User: The target is an MPN domain-containing protein from Chloroflexota, and the binder is a nanobody.

Target: MLIISKKTAEEIIKHARDDIPNECCGILAGTENLVRGHWRVSNAEASPYRYRMDPKEFLNVNYVVEENNWEILAFYHSHTKTEAYPSDTDVRLARLVDWPGAYYLLVSLMSPESPVIRGFCITDNGVDEITIEIR

Starting nanobody: QVQLQESGGGLVQAGGSLRLSCAASGYKVSGLQAGWYRQAPGKEREFVAAILRRGTKLYADSVKGRFTISRDNAKNTVYLQMNSLKPEDTAVYYCAARPRQGDGFDYWGQGTQVTVSS

Folding the sequences together gives this model.
């Protein structure tokens, strides 16, 4: 389960919309399962179909997360034309990142007037959807 | 207080290899977010590679696939293995590190010159 504020959920959706036609990506961090901070990260692929977080920005975000004694709780990215479910490419990349304990959030703009946020635990054994609680 | 000393720089022909070392003292390297930066004459210092405390490695696009960052906790040292060197890799290479709960400063070495001749 991941707990995010209504403001954070709205800002993630805004980020996804702002980056169209490209996929956006970013980082959620906090304590236990409560998100306390979020960061937009540039998509180094600059692509509507793929994403890769800019490594210098990621380094800077991780520094801030550690300075606050937080943990990265989730990575997020958007799908501009498909549902909020990880693609085969997304699953492969999540396994290469291998960040134990982090969730993967998908923001779908397939229906632009009705954005969808879903969260997943991605391991070598598969993809399991998690509960996202918006407060 | 963290102190960092780079070594291993030098002159090498294009296509060659070098290994840079960054010996740390005053802190265990396993507790540091450490990285390499470089500065060519007349240019700003740019990010090259980093190793996070949890072991995740990050690379600038210009060096990905050619450079490998690592650390050796027993020797308290961070390494940068540089393969397939190009003239554009010519720069002063700096080691930098930051402890998680330090004084808020990045610690920097004095740098080591790498020169790649064509």
């Amino acid at each position: 389960m991941l707990i995010i504020s209504k403001k954070t959920a709205e800002e993630i959706i805004k980020h996804a919309r702002d980056d169209i036609p490209n996929e956006c990506c970013g980082i959620l961090a906090g304590t236990e399962n409560l998100v306390r901070g979020h960061w937009r990260v540039s998509n180094a692929e600059a692509s509507p179909y793929r994403y890769r977080m800019d490594p210098k920005e990621f380094l800077n975000v991780n520094y801030v997360v550690e300075e606050n004694n937080w943990e990265i709780l989730a990575f997020y990215h958007s799908h501009t034309k498909t549902e909020a479910y990880p693609s085969d490419t997304d699953v492969r990349l999540a396994r290469l990142v291998d960040w134990p304990g982090a969730y993967y959030l998908l923001v779908s703009l397939m229906s632009p007037e009705s954005p969808v946020i879903r969260g997943f635990c991605i391991t070598d054994n598969g993809v399991d959807e998690i509960t996202i609680e918006i407060r | 207080q963290v102190q960092l000393q780079e070594s291993g720089g030098g002159l090498v022909q294009a296509g060659g290899s070098l290994r840079l070392s960054c010996a740390a003292s005053g802190y265990k390297v396993s507790g540091l977010q450490a990285g390499w930066y470089r500065q060519a004459p007349g240019k700003e210092r740019e990010f090259v590679a980093a190793i996070l405390r949890r072991g995740t490695k990050l690379y600038a696009d210009s060096v990905k696939g050619r450079f490998t960052i690592s650390r050796d906790n027993a020797k308290n040292t961070v390494y940068l293995q540089m393969n397939s060197l190009k003239p554009e890799d010519t720069a002063v290479y700096y080691c930098a590190a930051r402890p998680r709960q330090g004084d808020g400063f990045d610690y920097w070495g004095q740098g080591t010159q790498v020169t790649v001749s064509s």

Where is the site?

Model: It centres on a target helix bearing Leu59, Asn62, Tyr63 and Glu66, beside a loop bearing Trp99. All three binder CDRs and some framework residues reach it. Structures and rankings alike are predictions, unsupported by experiment. Numbering is sequential along each chain.

User: With this nanobody as the template, how does the first round, Q33P with Y59N, fare?

Model: It ranks far worse. Binder Gln33 in CDR1 rests on target Leu59 and hydrogen-bonds to Asn62, while binder Tyr59 in CDR2 only grazes target Pro55. The variant cannot be placed reliably, and this round cannot apportion the blame.

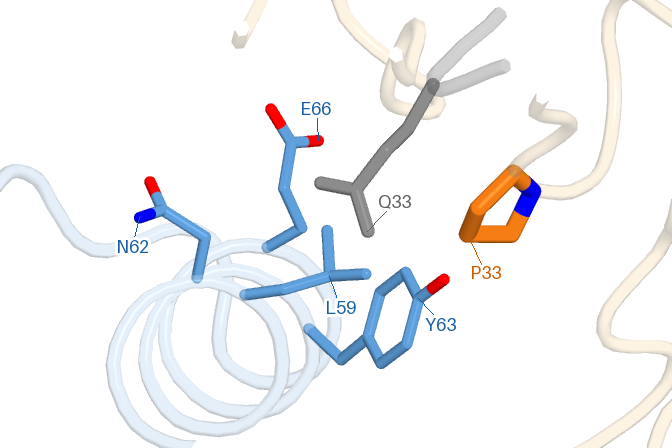
Q33P near target Leu59, Asn62, Tyr63 and Glu66, with the old side chain gray, the new orange and target residues blue. Here and below, any dashes link polar atoms that lie close in one sampled model; the text counts only contacts that most of the models share.

User: What about T56N with Y59N?

Model: A predicted gain, so both enter the template. In CDR2, Asn56 lies against target Trp99 as threonine did, and binder Asn59 makes no lasting contact. CDR3 adds hydrogen bonds to target Asn60 and Tyr63, which may explain the gain, though neither edit can be credited alone.

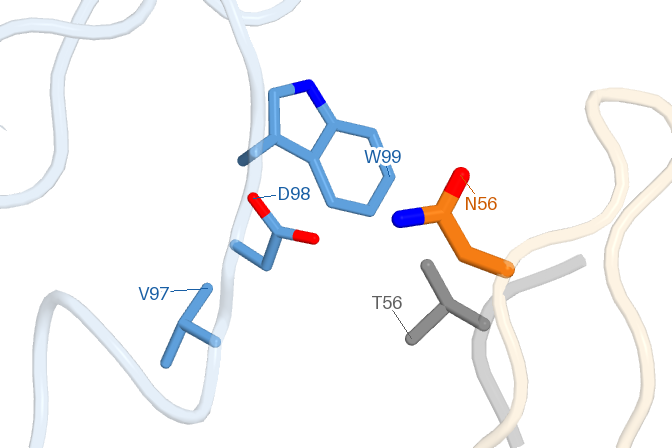
T56N beside target Val97, Asp98 and Trp99.

User: And L58M with R98L?

Model: The pair ranks worse. Met58 in CDR2 keeps leucine's contacts with target Phe58 and Leu59. In CDR3, Leu98 reaches target Leu59 and bonds to Tyr63 through its backbone, but lacks arginine's hydrogen bond to Asn60. The binder shifts, losing its salt bridge to target Arg52.

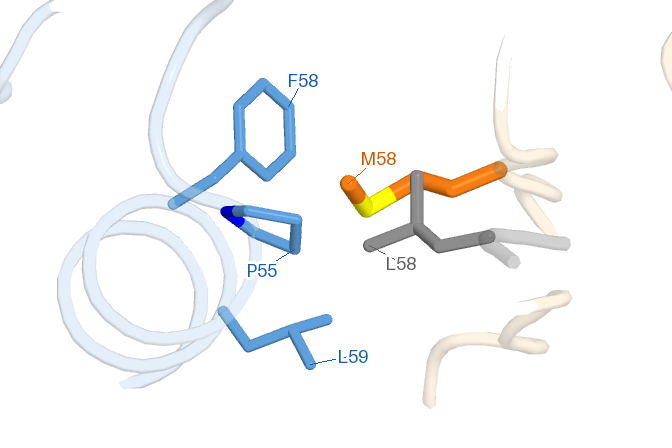
L58M beside target Pro55, Phe58 and Leu59.

User: How do A50S and G104A do together?

Model: They bring a large predicted loss, with no dependable pose. Binder Ala50 sits against target Leu59, where a hydroxyl may be unwelcome. Binder Gly104 skims target Tyr63 and may give CDR3 needed flexibility. Either edit could be responsible.

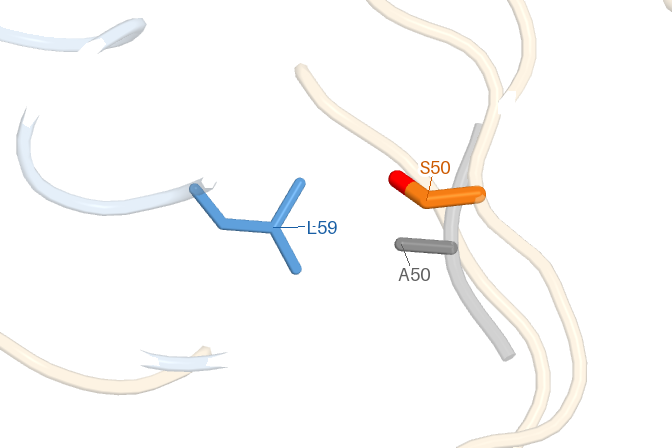
A50S beside target Leu59.

User: What does Q33P do alone?

Model: It ranks far worse, and its placement is uncertain. Binder Gln33 hydrogen-bonds to target Asn62 and the Leu59 backbone. Proline cannot supply those bonds and may also distort the binder's backbone.

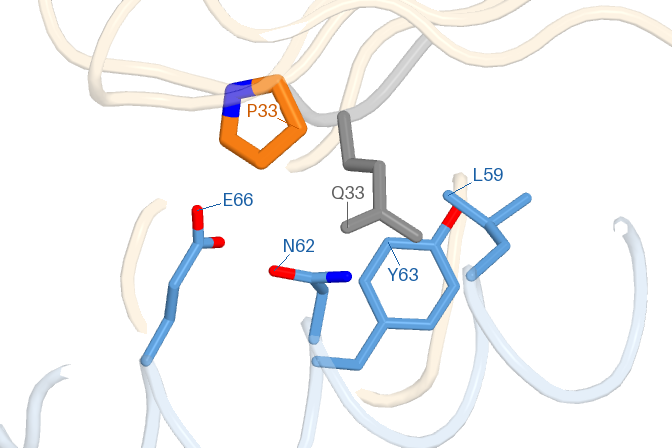
Q33P near target Leu59, Asn62, Tyr63 and Glu66.

User: And G104L?

Model: A predicted loss. Glycine brushes target Tyr63, whereas leucine finds no stable partner, and binder Arg100 loses its bond to the backbone of target Glu66. The added bulk may disturb CDR3 without filling anything.

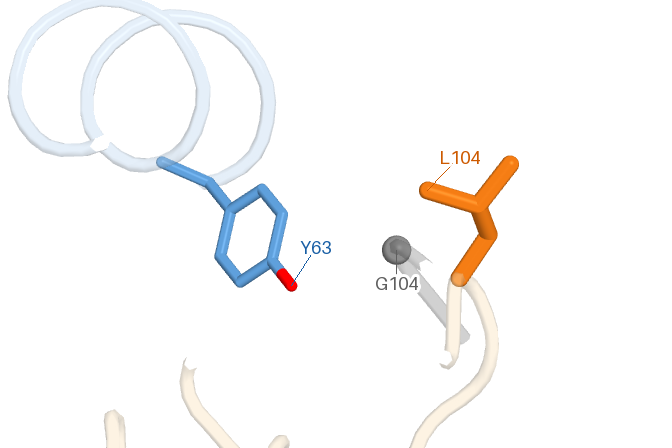
G104L near target Tyr63.

User: What happens with the charge reversal R100E?

Model: The ranking is essentially unchanged, and the template stays. Binder Arg100 forms a salt bridge with target Glu67 and hydrogen bonds with Asn69 and the Glu66 backbone; glutamate hardly reaches the target. Binder Arg53 picks up a bridge to target Glu67, perhaps compensating.

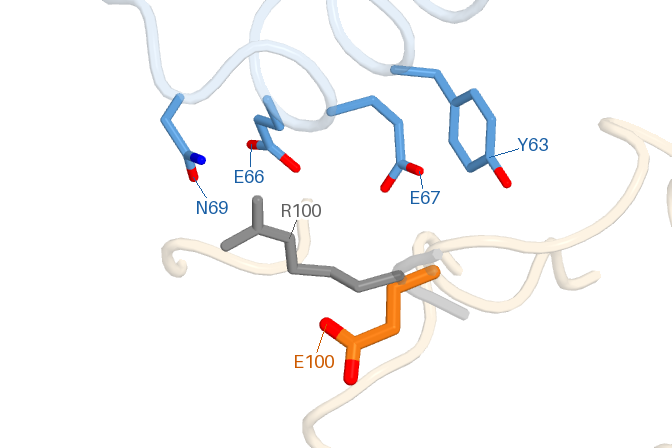
R100E near target Tyr63, Glu66, Glu67 and Asn69.

User: How about N56S with G104S?

Model: This round ranks far worse. Binder Asn56 leans on target Trp99, and binder Gly104 lightly meets target Tyr63. Serine might cover the indole less well or restrict CDR3, but there is no trustworthy pose to check.

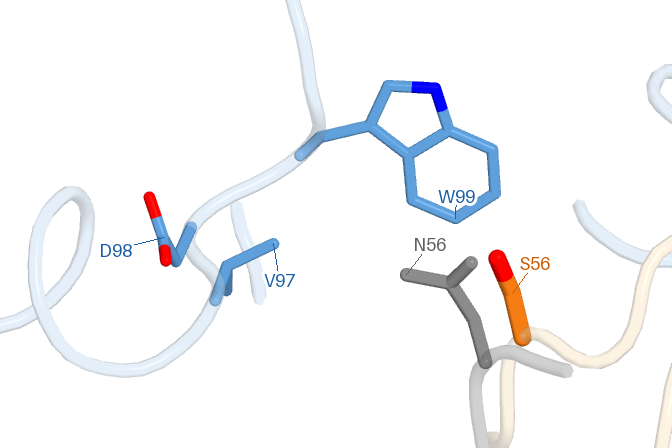
N56S beside target Val97, Asp98 and Trp99.

User: And G102I, in CDR3?

Model: It ranks worse. Glycine grazes target Tyr63 and Glu67, isoleucine only Tyr63. Neighbouring binder Gln101 switches its backbone hydrogen bond from target Glu67 to Tyr63, suggesting that the branched side chain reshapes the loop.

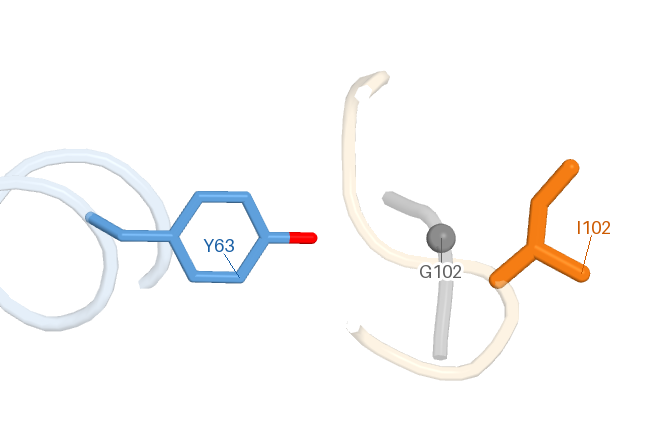
G102I near target Tyr63.

User: What does R53K do?

Model: It gives a large predicted loss. Lysine in CDR2 still touches target Glu66 but lacks arginine's salt bridge to it, and binder Arg100 loses its bonds to target Glu66 and Glu67. Charge alone seems insufficient; arginine's reach and forked tip may matter.

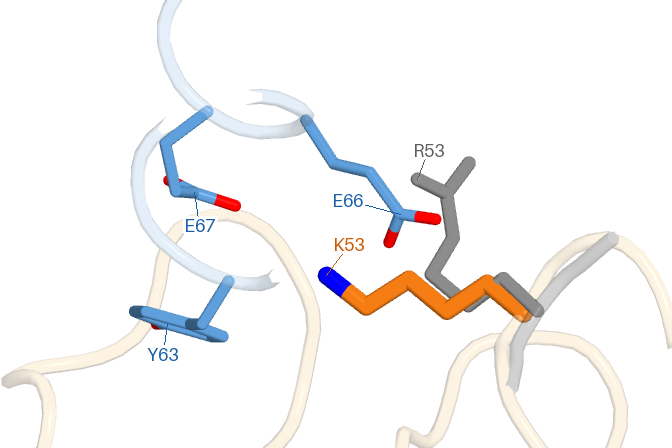
R53K near target Tyr63, Glu66 and Glu67.

User: And R98L by itself?

Model: It ranks worse. Leucine exchanges arginine's hydrogen bond to target Asn60 and packing against Tyr63 for contact with Leu59. The binder moves, and its Phe47 leaves target Leu59, so arginine probably helps set the orientation.

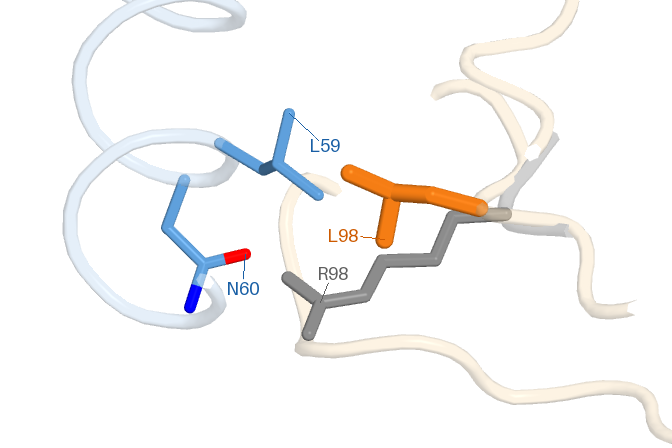
R98L near target Leu59 and Asn60, with the old binder laid onto the new pose.

User: What about R98S with G104K?

Model: The predicted loss is large, and no convincing pose emerges. Serine is probably too short to reach target Asn60 and Tyr63 as arginine does, while lysine may crowd CDR3 where glycine fits. Their effects cannot be separated.

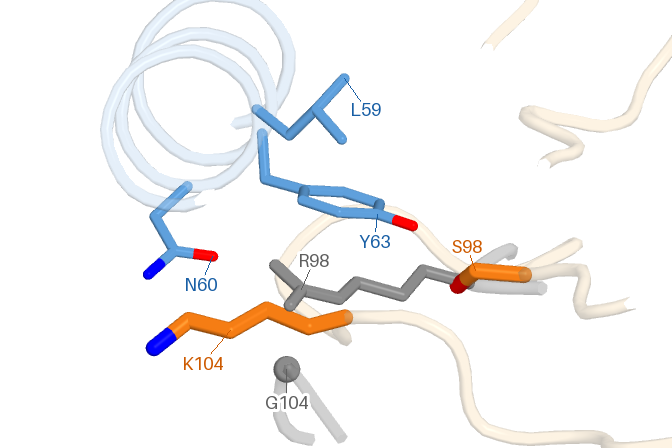
R98S and G104K near target Leu59, Asn60 and Tyr63.

User: How does L52A fare?

Model: It ranks better and joins the template. Leucine in CDR2 lies against target Trp99; alanine merely brushes Asn62 and Glu66. Binder Arg53 gains bonds to target Glu67 and the Tyr63 backbone, and binder Arg54 moves from target Trp99 to Glu66. Less bulk may let CDR2 settle against the acidic patch, outweighing lost hydrogen bonds from binder Gln33 and Arg100.

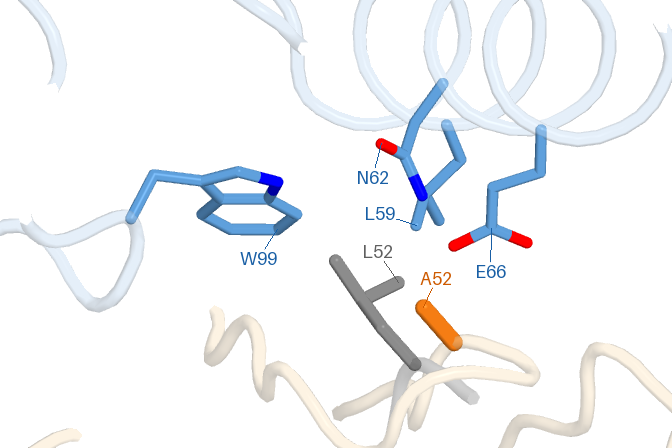
L52A near target Leu59, Asn62, Glu66 and Trp99.

User: And Q33P on this template?

Model: It ranks far worse, with no reliable placement. Glutamine here nestles against target Leu59 and Tyr63 and bonds to the Leu59 backbone. Its bond to Asn62 is already absent, so losing that cannot be proline's only problem.

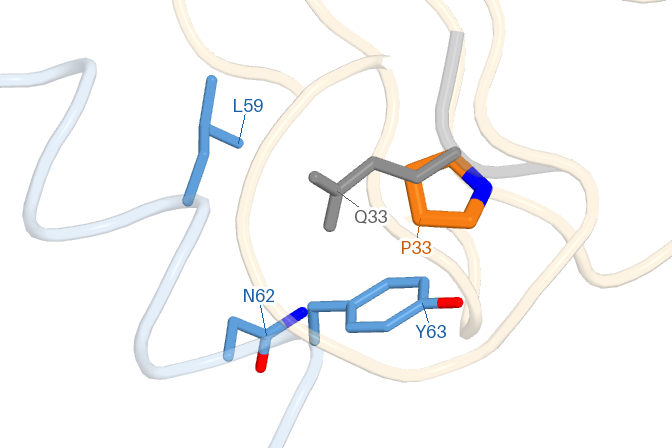
Q33P near target Leu59, Asn62 and Tyr63, with the variant laid onto the earlier pose.

User: What about R54T with G55Y?

Model: A large predicted loss, leaving the pose unresolved. Binder Arg54 touches target Glu66, bonds to the Trp70 backbone and pairs with Glu71, while binder Gly55 skims target Asp98. Threonine lacks the charge and reach, and tyrosine may strain the CDR2 turn; either could matter.

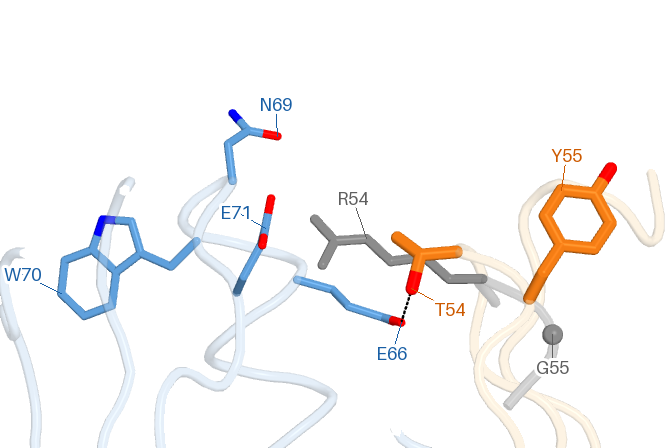
R54T and G55Y near target Glu66, Asn69, Trp70 and Glu71.

User: And R53I?

Model: It ranks worse. Arginine's salt bridges to target Glu66 and Glu67 and its contacts with Tyr63 give way to a backbone bond to Glu66. CDR2 also loses hydrogen bonds to target Asp98. A nonpolar side chain seems ill suited here, though the contacts do not explain why lysine costs more on the earlier template.

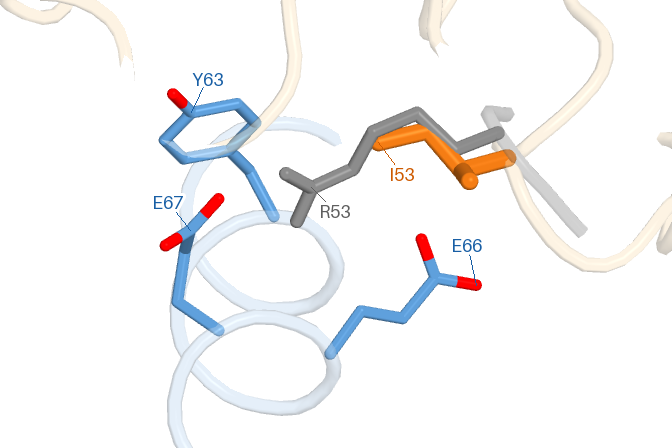
R53I near target Tyr63, Glu66 and Glu67.

User: How do G31D and Q101G do?

Model: Together they rank better, and both are kept. Position 31 in CDR1 has no lasting target contact before or after. Binder Gln101 only grazes target Tyr63 and Glu67, whereas glycine bonds to Glu67 through its backbone. Binder Gln33 gains bonds to target Asn62 and the Tyr63 backbone. Glycine may let CDR3 fit closer, but neither edit is tested alone.

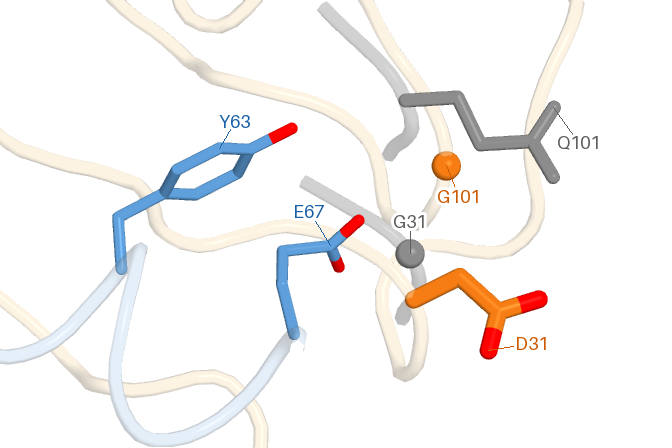
Q101G and G31D, shown with target Tyr63 and Glu67.

User: Which design is best overall?

Model: The one carrying G31D, L52A, T56N, Y59N and Q101G. It ranks far better than the start, with a confidently predicted interface.

Final nanobody: QVQLQESGGGLVQAGGSLRLSCAASGYKVSDLQAGWYRQAPGKEREFVAAIARRGNKLNADSVKGRFTISRDNAKNTVYLQMNSLKPEDTAVYYCAARPRGGDGFDYWGQGTQVTVSS

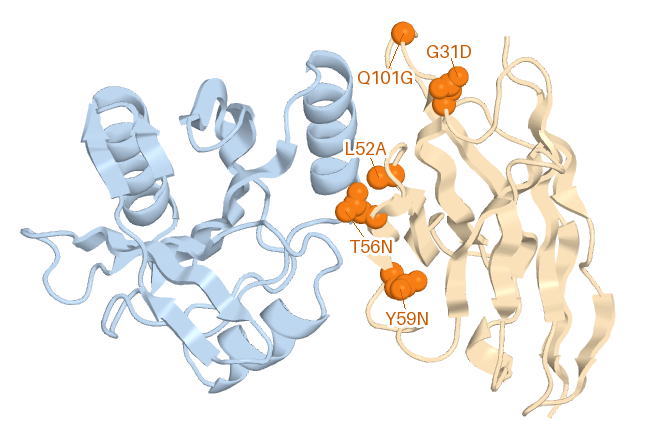
The final complex, with the target pale blue, the binder pale orange and changed side chains as orange spheres.

User: What does this target want from a binder?

Model: The predictions favor nonpolar binder residues, Phe47, Ala50 and Leu58, around target Leu59, with binder Gln33 and Arg98 hydrogen-bonding to the helix. They favor binder Arg53, and probably Arg54, at the acidic patch around target Glu66 and Glu67, with a small residue at binder position 52. Binder Asn56 suits the target's Asp98 and Trp99 loop, and a glycine-rich CDR3 offers backbone bonds to target Tyr63 and Glu67.

On the binder, they argue against proline at 33, lysine or isoleucine at 53, leucine at 98, and bulky side chains at 102 or 104.